# Designing a minibinder for serine acetyltransferase

How does a small protein find one definite place to sit on a greasy surface? The site considered here, on serine acetyltransferase from Microbacteriaceae, is mostly helical and rich in leucines and aromatic rings, with polar and charged residues among them. Nonpolar side chains gain from being buried together, but they can do so in many arrangements.

Target sequence: MTLDSWRTRLIADYARMRPGSRFSISRFLITCLGNPGLVAATLLRLQELCVVNNKHRMAAFLRTLALKWTGADFLPGCQAGPGLLMHHPNGIVLGAGSRLGKNCTILQQVTLGERYANGLGPSTYPTLGDNVTIGAGAKVLGGVMIGDGVQVGANSVVLSDLPPGATAVGAPARAVQPKHQTGT

Starting binder, 66 residues: DDDDDLFEAIFVALEAMEDAAGDGDKKAKKKVKKEIKKLYKKLNDEQKFLFFIMFAFFFAAFKLFR

The structures and effects on binding described here are computed estimates, presumably reasonable but never measured. Each mutant carries two binder substitutions and is compared with the running best. At first that is the starting design, which cannot be placed on the target with confidence.

## Mutant 1: F to I at positions 7 and 57

Assuming this mutant were built, would it bind better than the running best?

Result: Probably not; it is predicted to fall short. Branched aliphatic chains replace rings in the binder's first and third helices. Neither design has a reliable placement, so contacts cannot explain the drop.

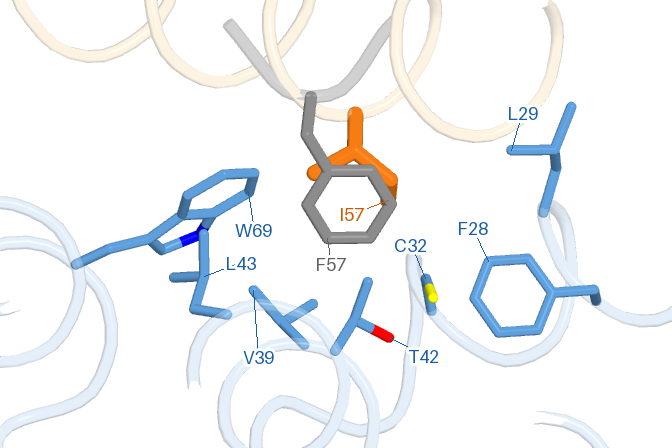
F to I at position 57 near target F28, V39 and W69, with the old side chain gray, the new one orange and target residues blue. Only one of the repeated predictions is pictured each time, with dashes for its possible hydrogen bonds; the text follows the consensus of the predictions, so the two can differ.

## Mutant 2: L to F at position 14, A to I at position 61

Could these substitutions weaken the interaction?

Result: Yes, the prediction is weaker binding. Both add nonpolar bulk, yet the binder's position remains uncertain. Extra grease alone is apparently not enough.

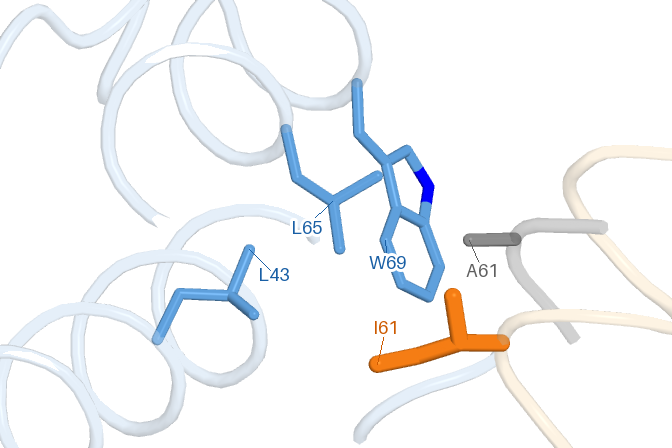
A to I at position 61, with target L43, L65 and W69.

## Mutant 3: I to W at position 53, F to Y at position 65

Does the binder now hold the target more or less avidly?

Result: Less avidly, by prediction. The third helix gains a large indole and a hydroxyl, but there is still no trustworthy pose in which to judge their fit.

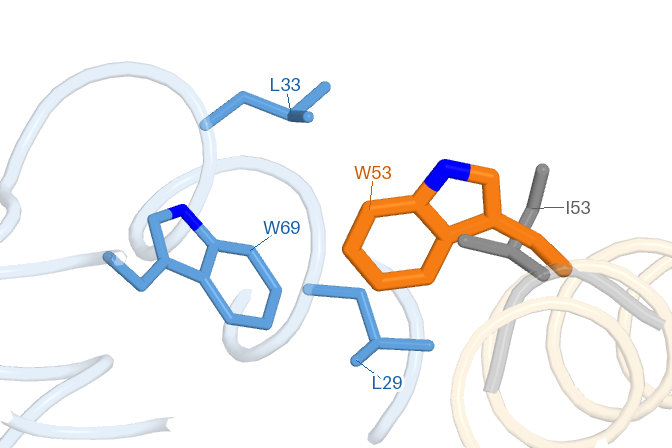
I to W at position 53, overlaid near target L29, L33 and W69.

## Mutant 4: E to G at position 46, A to G at position 60

Would this version beat the running best?

Result: Probably not; its expected binding is poorer, and its placement stays unresolved. Glycine tends to loosen helices, so two in the binder's third helix may undermine its shape.

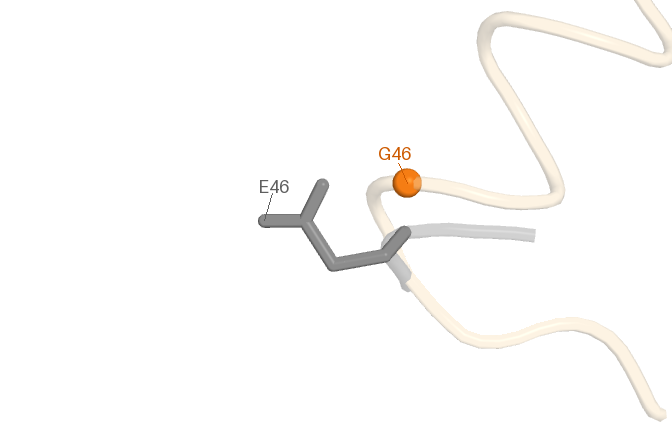
E to G at position 46 in an overlay, with no target residue close enough to draw.

## Mutant 5: L to A at position 50, L to M at position 64

Might replacing these leucines weaken binding?

Result: Unlikely; predicted binding strengthens greatly, and this becomes the running best. A confident pose appears, with binder A50 against target W6 and binder M64 against target W69.

Alanine may let the helix approach one tryptophan closely, while flexible methionine may mold itself to the other. Since they arrive together, neither can take sole credit.

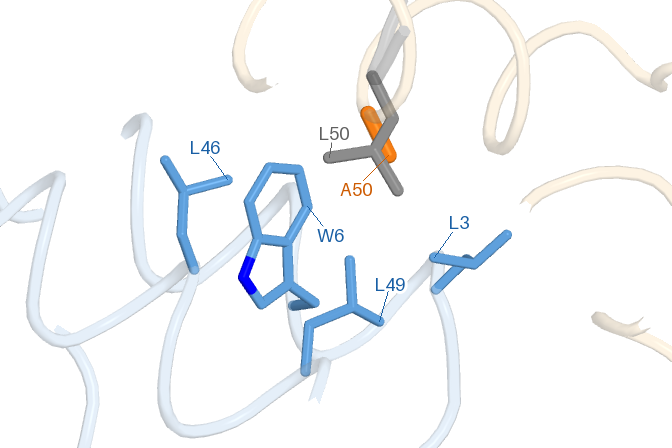
L to A at position 50, with target L3, W6, L46 and L49.

## Mutant 6: F to Y at position 52, A to Q at position 61

With these substitutions, does binding tighten or loosen?

Result: It loosens greatly in the model. Binder Y52 keeps target I25 but loses L29, while binder Q61 leaves target L65 for V39 and W69.

Elsewhere, binder D4 gains a salt bridge to target K55, but binder E46 loses its bridge to target R7, and binder F49 leaves target W6. Polar groups among nonpolar neighbors may have shifted the whole helix.

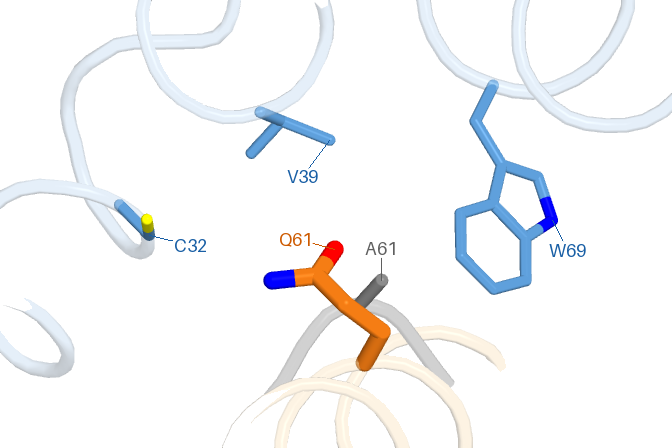
A to Q at position 61, overlaid near target C32, V39 and W69.

## Mutant 7: Q to E at position 47, M to P at position 64

If made, would this mutant outdo the running best?

Result: Probably not; it is predicted to fall far short and has no dependable pose. Binder Q47 had rested on target L3, and binder M64 on target W69. Glutamate puts charge beside a leucine and proline disrupts helical hydrogen bonding, so either could be responsible.

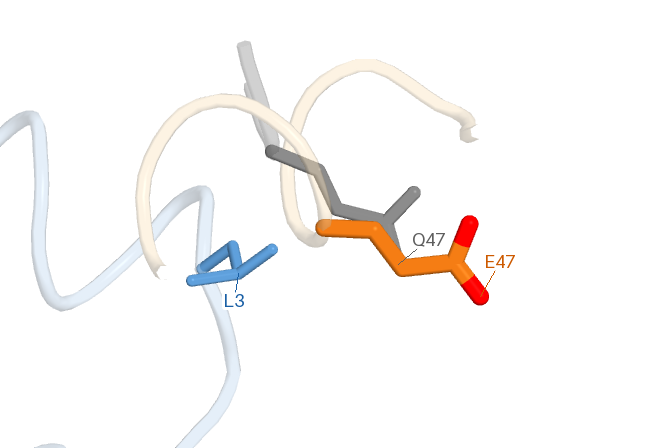
Q to E at position 47, overlaid beside target L3.

## Mutant 8: D to Q at position 3, E to D at position 46

Could this pair cost the binder some grip?

Result: Unlikely; the computed interaction strengthens, giving a new running best. Binder Q3 touches target L3 and N53 as the aspartate did, though without its hydrogen bond to N53. Binder D46 keeps the salt bridge to target R7, remains near the like-charged target D4, and now packs against target L3.

A neutral amide may suit the leucine better, or the shorter acid may fit more snugly.

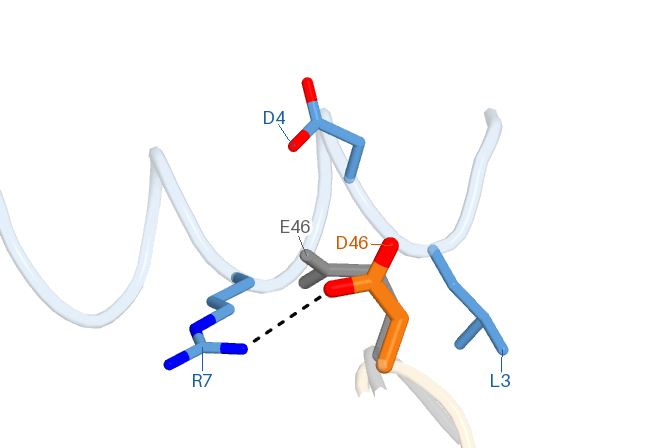
E to D at position 46, with target L3, D4 and R7.

## Mutant 9: F to N at position 7, A to M at position 50

Is the target bound more or less avidly afterward?

Result: Far less avidly, the prediction suggests, and the pose becomes uncertain. Binder F7 had lain across target L49, C50, N53 and K55, a surface that small, polar asparagine would cover poorly. Methionine may also crowd target W6 where binder A50 fitted, as the original leucine perhaps did.

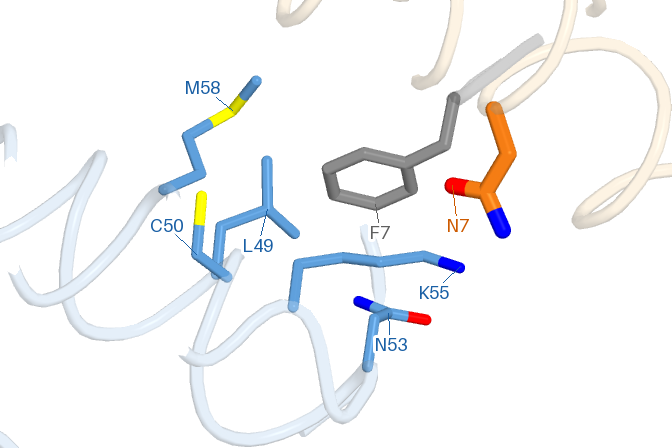
F to N at position 7, overlaid near target L49, C50, N53 and K55.

## Mutant 10: Q to K at position 3, F to H at position 57

Would this design bind better than the running best?

Result: Probably not; its modelled binding is much worse. Binder K3 keeps target N53 but loses L3. Binder F57 had nestled among target F28, V39, T42, L43, L46 and W69, and histidine gives up V39 and L46.

A smaller, more polar ring plausibly suits this oily pocket badly. A new contact between binder F58 and target L65 does not compensate.

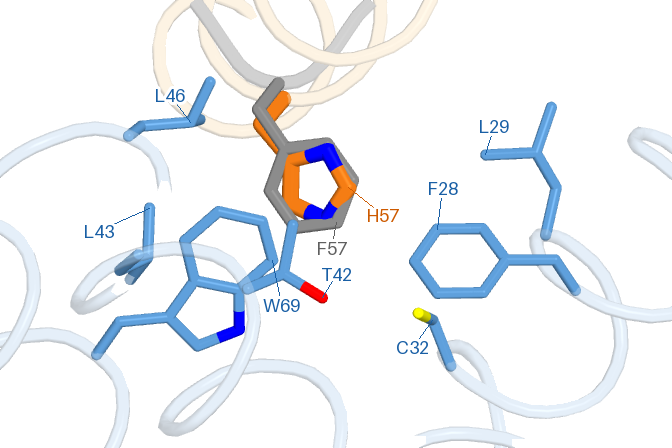
F to H at position 57, with target F28, T42, L43, L46 and W69.

## Mutant 11: Q to E at position 3, D to A at position 46

Could moving an acid in this way weaken the interaction?

Result: Yes, a large loss is predicted, with no reliable placement left. Alanine cannot form the salt bridge that binder D46 made with target R7, and binder E3 returns negative charge to a position beside target L3. Both may contribute.

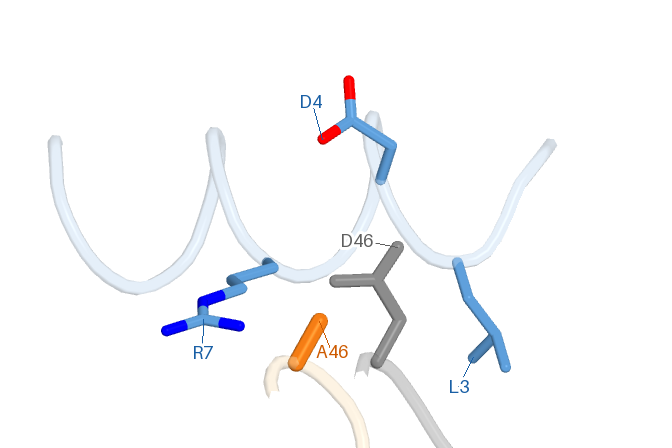
D to A at position 46, overlaid near target L3, D4 and R7.

## Mutant 12: F to W at position 7, D to N at position 46

Does the binder now hold on more firmly or less?

Result: Much less firmly, in the model. Binder W7 keeps the phenylalanine's partners and adds a hydrogen bond to target N53, although binder Q3 loses touch with that residue. Binder N46 hydrogen-bonds to target D4 but gives up target L3 and the bridge to R7.

Asparagine closely matches aspartate in size, so the charge probably matters, though the bulkier tryptophan could share the blame.

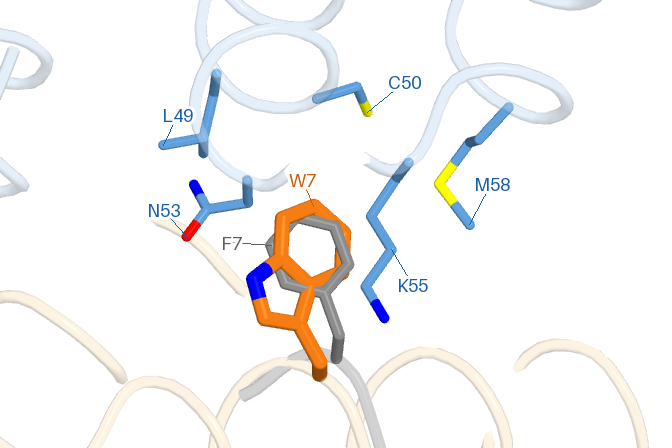
F to W at position 7, with target L49, C50, N53 and K55.

## Mutant 13: F to I at position 7, F to Y at position 57

Assuming it were built, would this mutant surpass the running best?

Result: Probably not; predicted binding falls sharply and no clear pose survives. Isoleucine lacks the flat face that binder F7 laid over target C50 and its neighbors. Tyrosine would bring a hydroxyl into the pocket around target V39 and L43, where burying it may be costly.

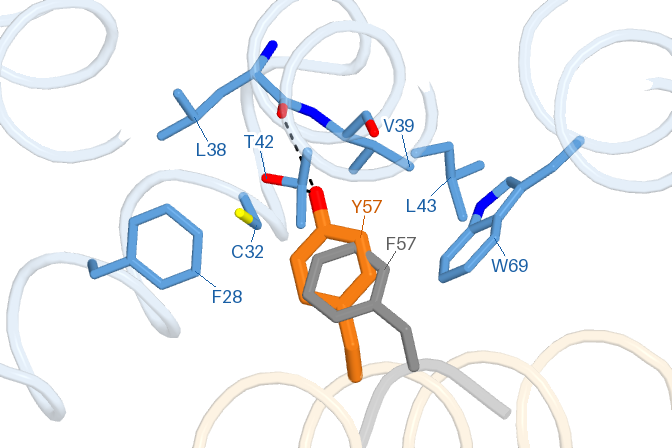
F to Y at position 57, with target F28, V39, L43 and W69.

## Mutant 14: F to D at position 11, F to T at position 52

Might removing these rings weaken binding?

Result: Unlikely; binding is predicted to strengthen, and this becomes the running best. Binder F11 had contacted target K55 and M58, whereas D11 only grazes M58. Binder T52 keeps target I25 and releases L29.

Binder A56 now reaches target L29, and binder F57 adds target C32. Less bulk may let the third helix settle closer, although the two substitutions cannot be separated.

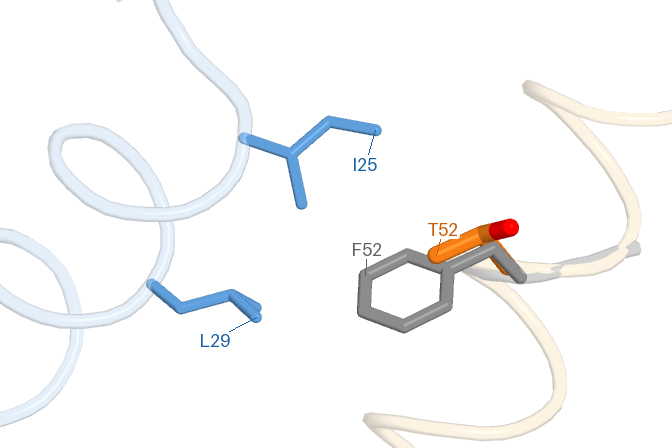
F to T at position 52, with target I25 and L29.

## Mutant 15: F to M at positions 7 and 65

With these methionines, is binding more or less avid?

Result: Less avid, it seems from the prediction. Binder M7 trades target C50 for L49. Binder F65 had covered target L65, K68 and W69, while M65 reaches only target F61. Binder M54 also leaves target M58.

Binder Q3 gains hydrogen bonds to target N53 and the backbone of M1, and binder D11 forms a salt bridge with target K55. These exposed polar links apparently cannot repay the lost packing.

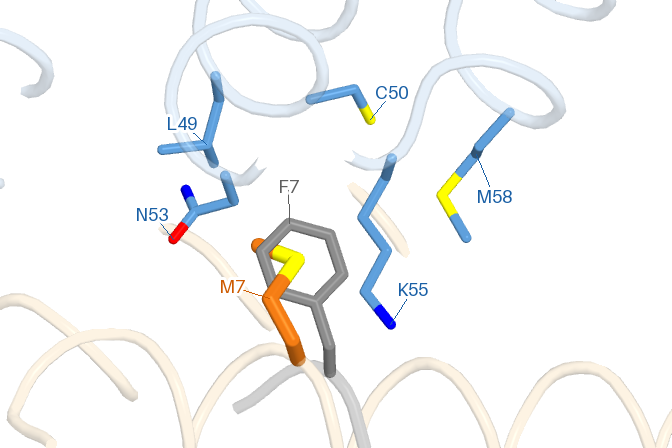
F to M at position 7, with target L49, C50, N53 and K55.

## Mutant 16: F to M at position 7, K to R at position 48

Would this combination beat the running best?

Result: Probably not; it is expected to bind less well. Binder M7 again swaps target C50 for L49, and the same polar links appear. Neither lysine nor arginine at binder position 48 touches the target consistently, which points toward the missing ring as the cause.

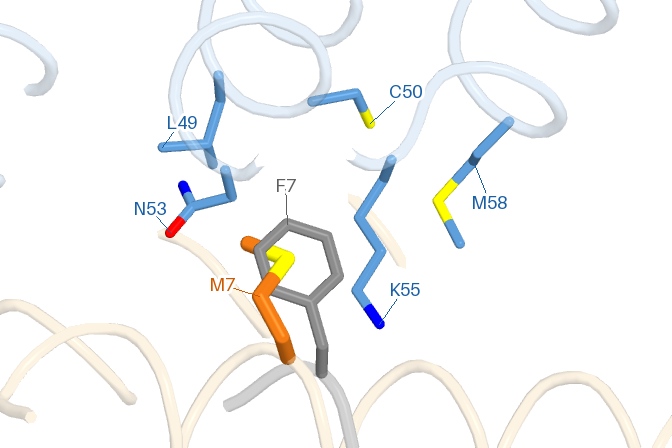
F to M at position 7, near target L49, C50 and M58.

## Mutant 17: D to E at position 2, L to A at position 14

Could these substitutions weaken the interaction?

Result: Unlikely; predicted binding stays about the same, and the running best is kept. Binder position 2, in a loop, has no lasting target contact with either acid. Binder L14 only brushed target M58, and A14 does not reach it. Binder M54 also loses target M58, at little apparent cost.

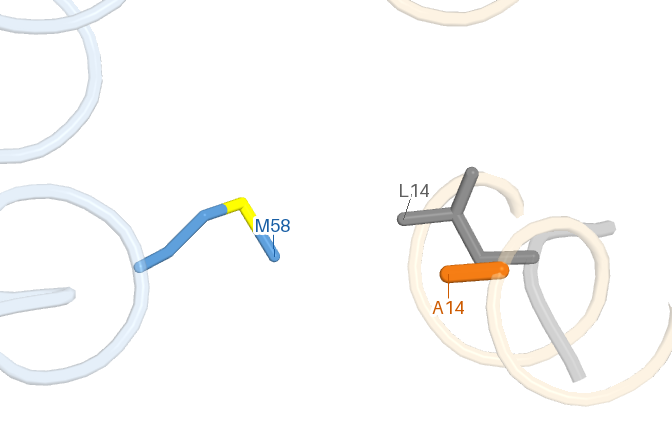
L to A at position 14, with target M58.

## Mutant 18: F to M at position 7, A to K at position 60

After these changes, does the grip tighten or slacken?

Result: It slackens in the prediction. Binder M7 keeps target N53 and K55 but loses C50, and binder M54 leaves target M58. Binder K60 rests on target W69, as alanine did. Every mutant with M7 falls short and lacks the C50 contact, suggesting that phenylalanine fits better.

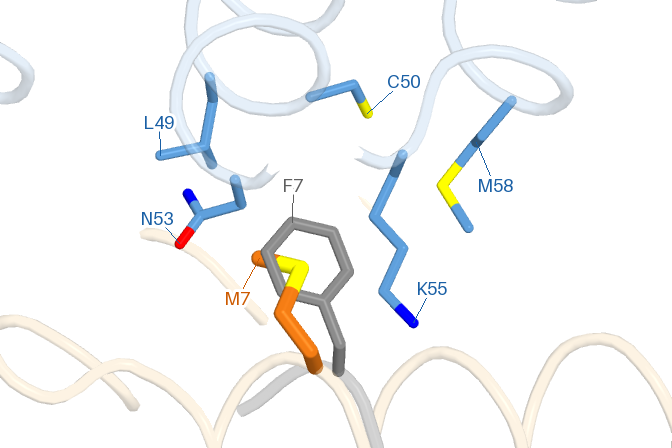
F to M at position 7, beside target C50, N53 and K55.

## What this target wants

The best design overall is mutant 14, which is confidently placed and predicted to bind far better than the start. It carries Q3, D11, D46, A50, T52 and M64.

Final binder: DDQDDLFEAIDVALEAMEDAAGDGDKKAKKKVKKEIKKLYKKLNDDQKFAFTIMFAFFFAAFKMFR

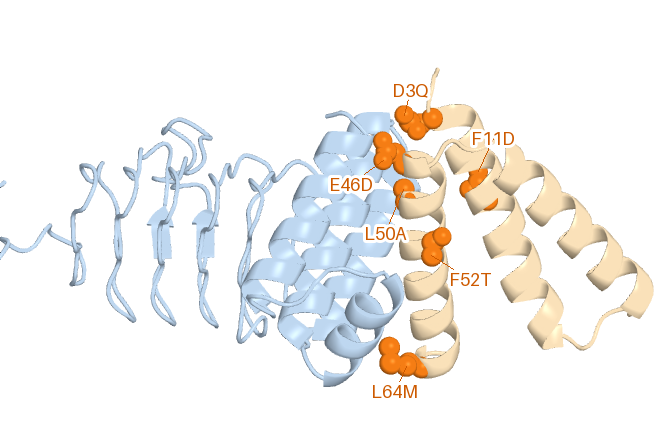
The final complex, with the target pale blue, the binder pale orange and side chains that differ from the start as orange spheres.

The predictions favor an interface carried by the binder's third helix. At its center, F57 fills the pocket lined by target F28, C32, V39, T42, L43, L46 and W69. Binder F49 covers target W6, R7, L10, F23 and I25, while binder I53, M54 and F58 add nonpolar packing. Flexible M64 and aromatic F65 meet target W69.

Between these large side chains, the models favor small ones: A50 against target W6, T52 against I25, A56 against L29, and A61 against L65 and W69. They also favor a short acid at binder position 46 to pair with target R7. In the first helix, they prefer neutral Q3 beside target L3 and N53, and F7 over target C50, N53 and K55.

Because substitutions came in pairs, single-position lessons remain inferences. The predictions argue against replacing binder F7 or F57, removing the charge at 46, enlarging 50 or 61, or putting glycine or proline in the third helix. Extra hydrogen bonds at the rim do not appear to make up for lost packing or the lost salt bridge.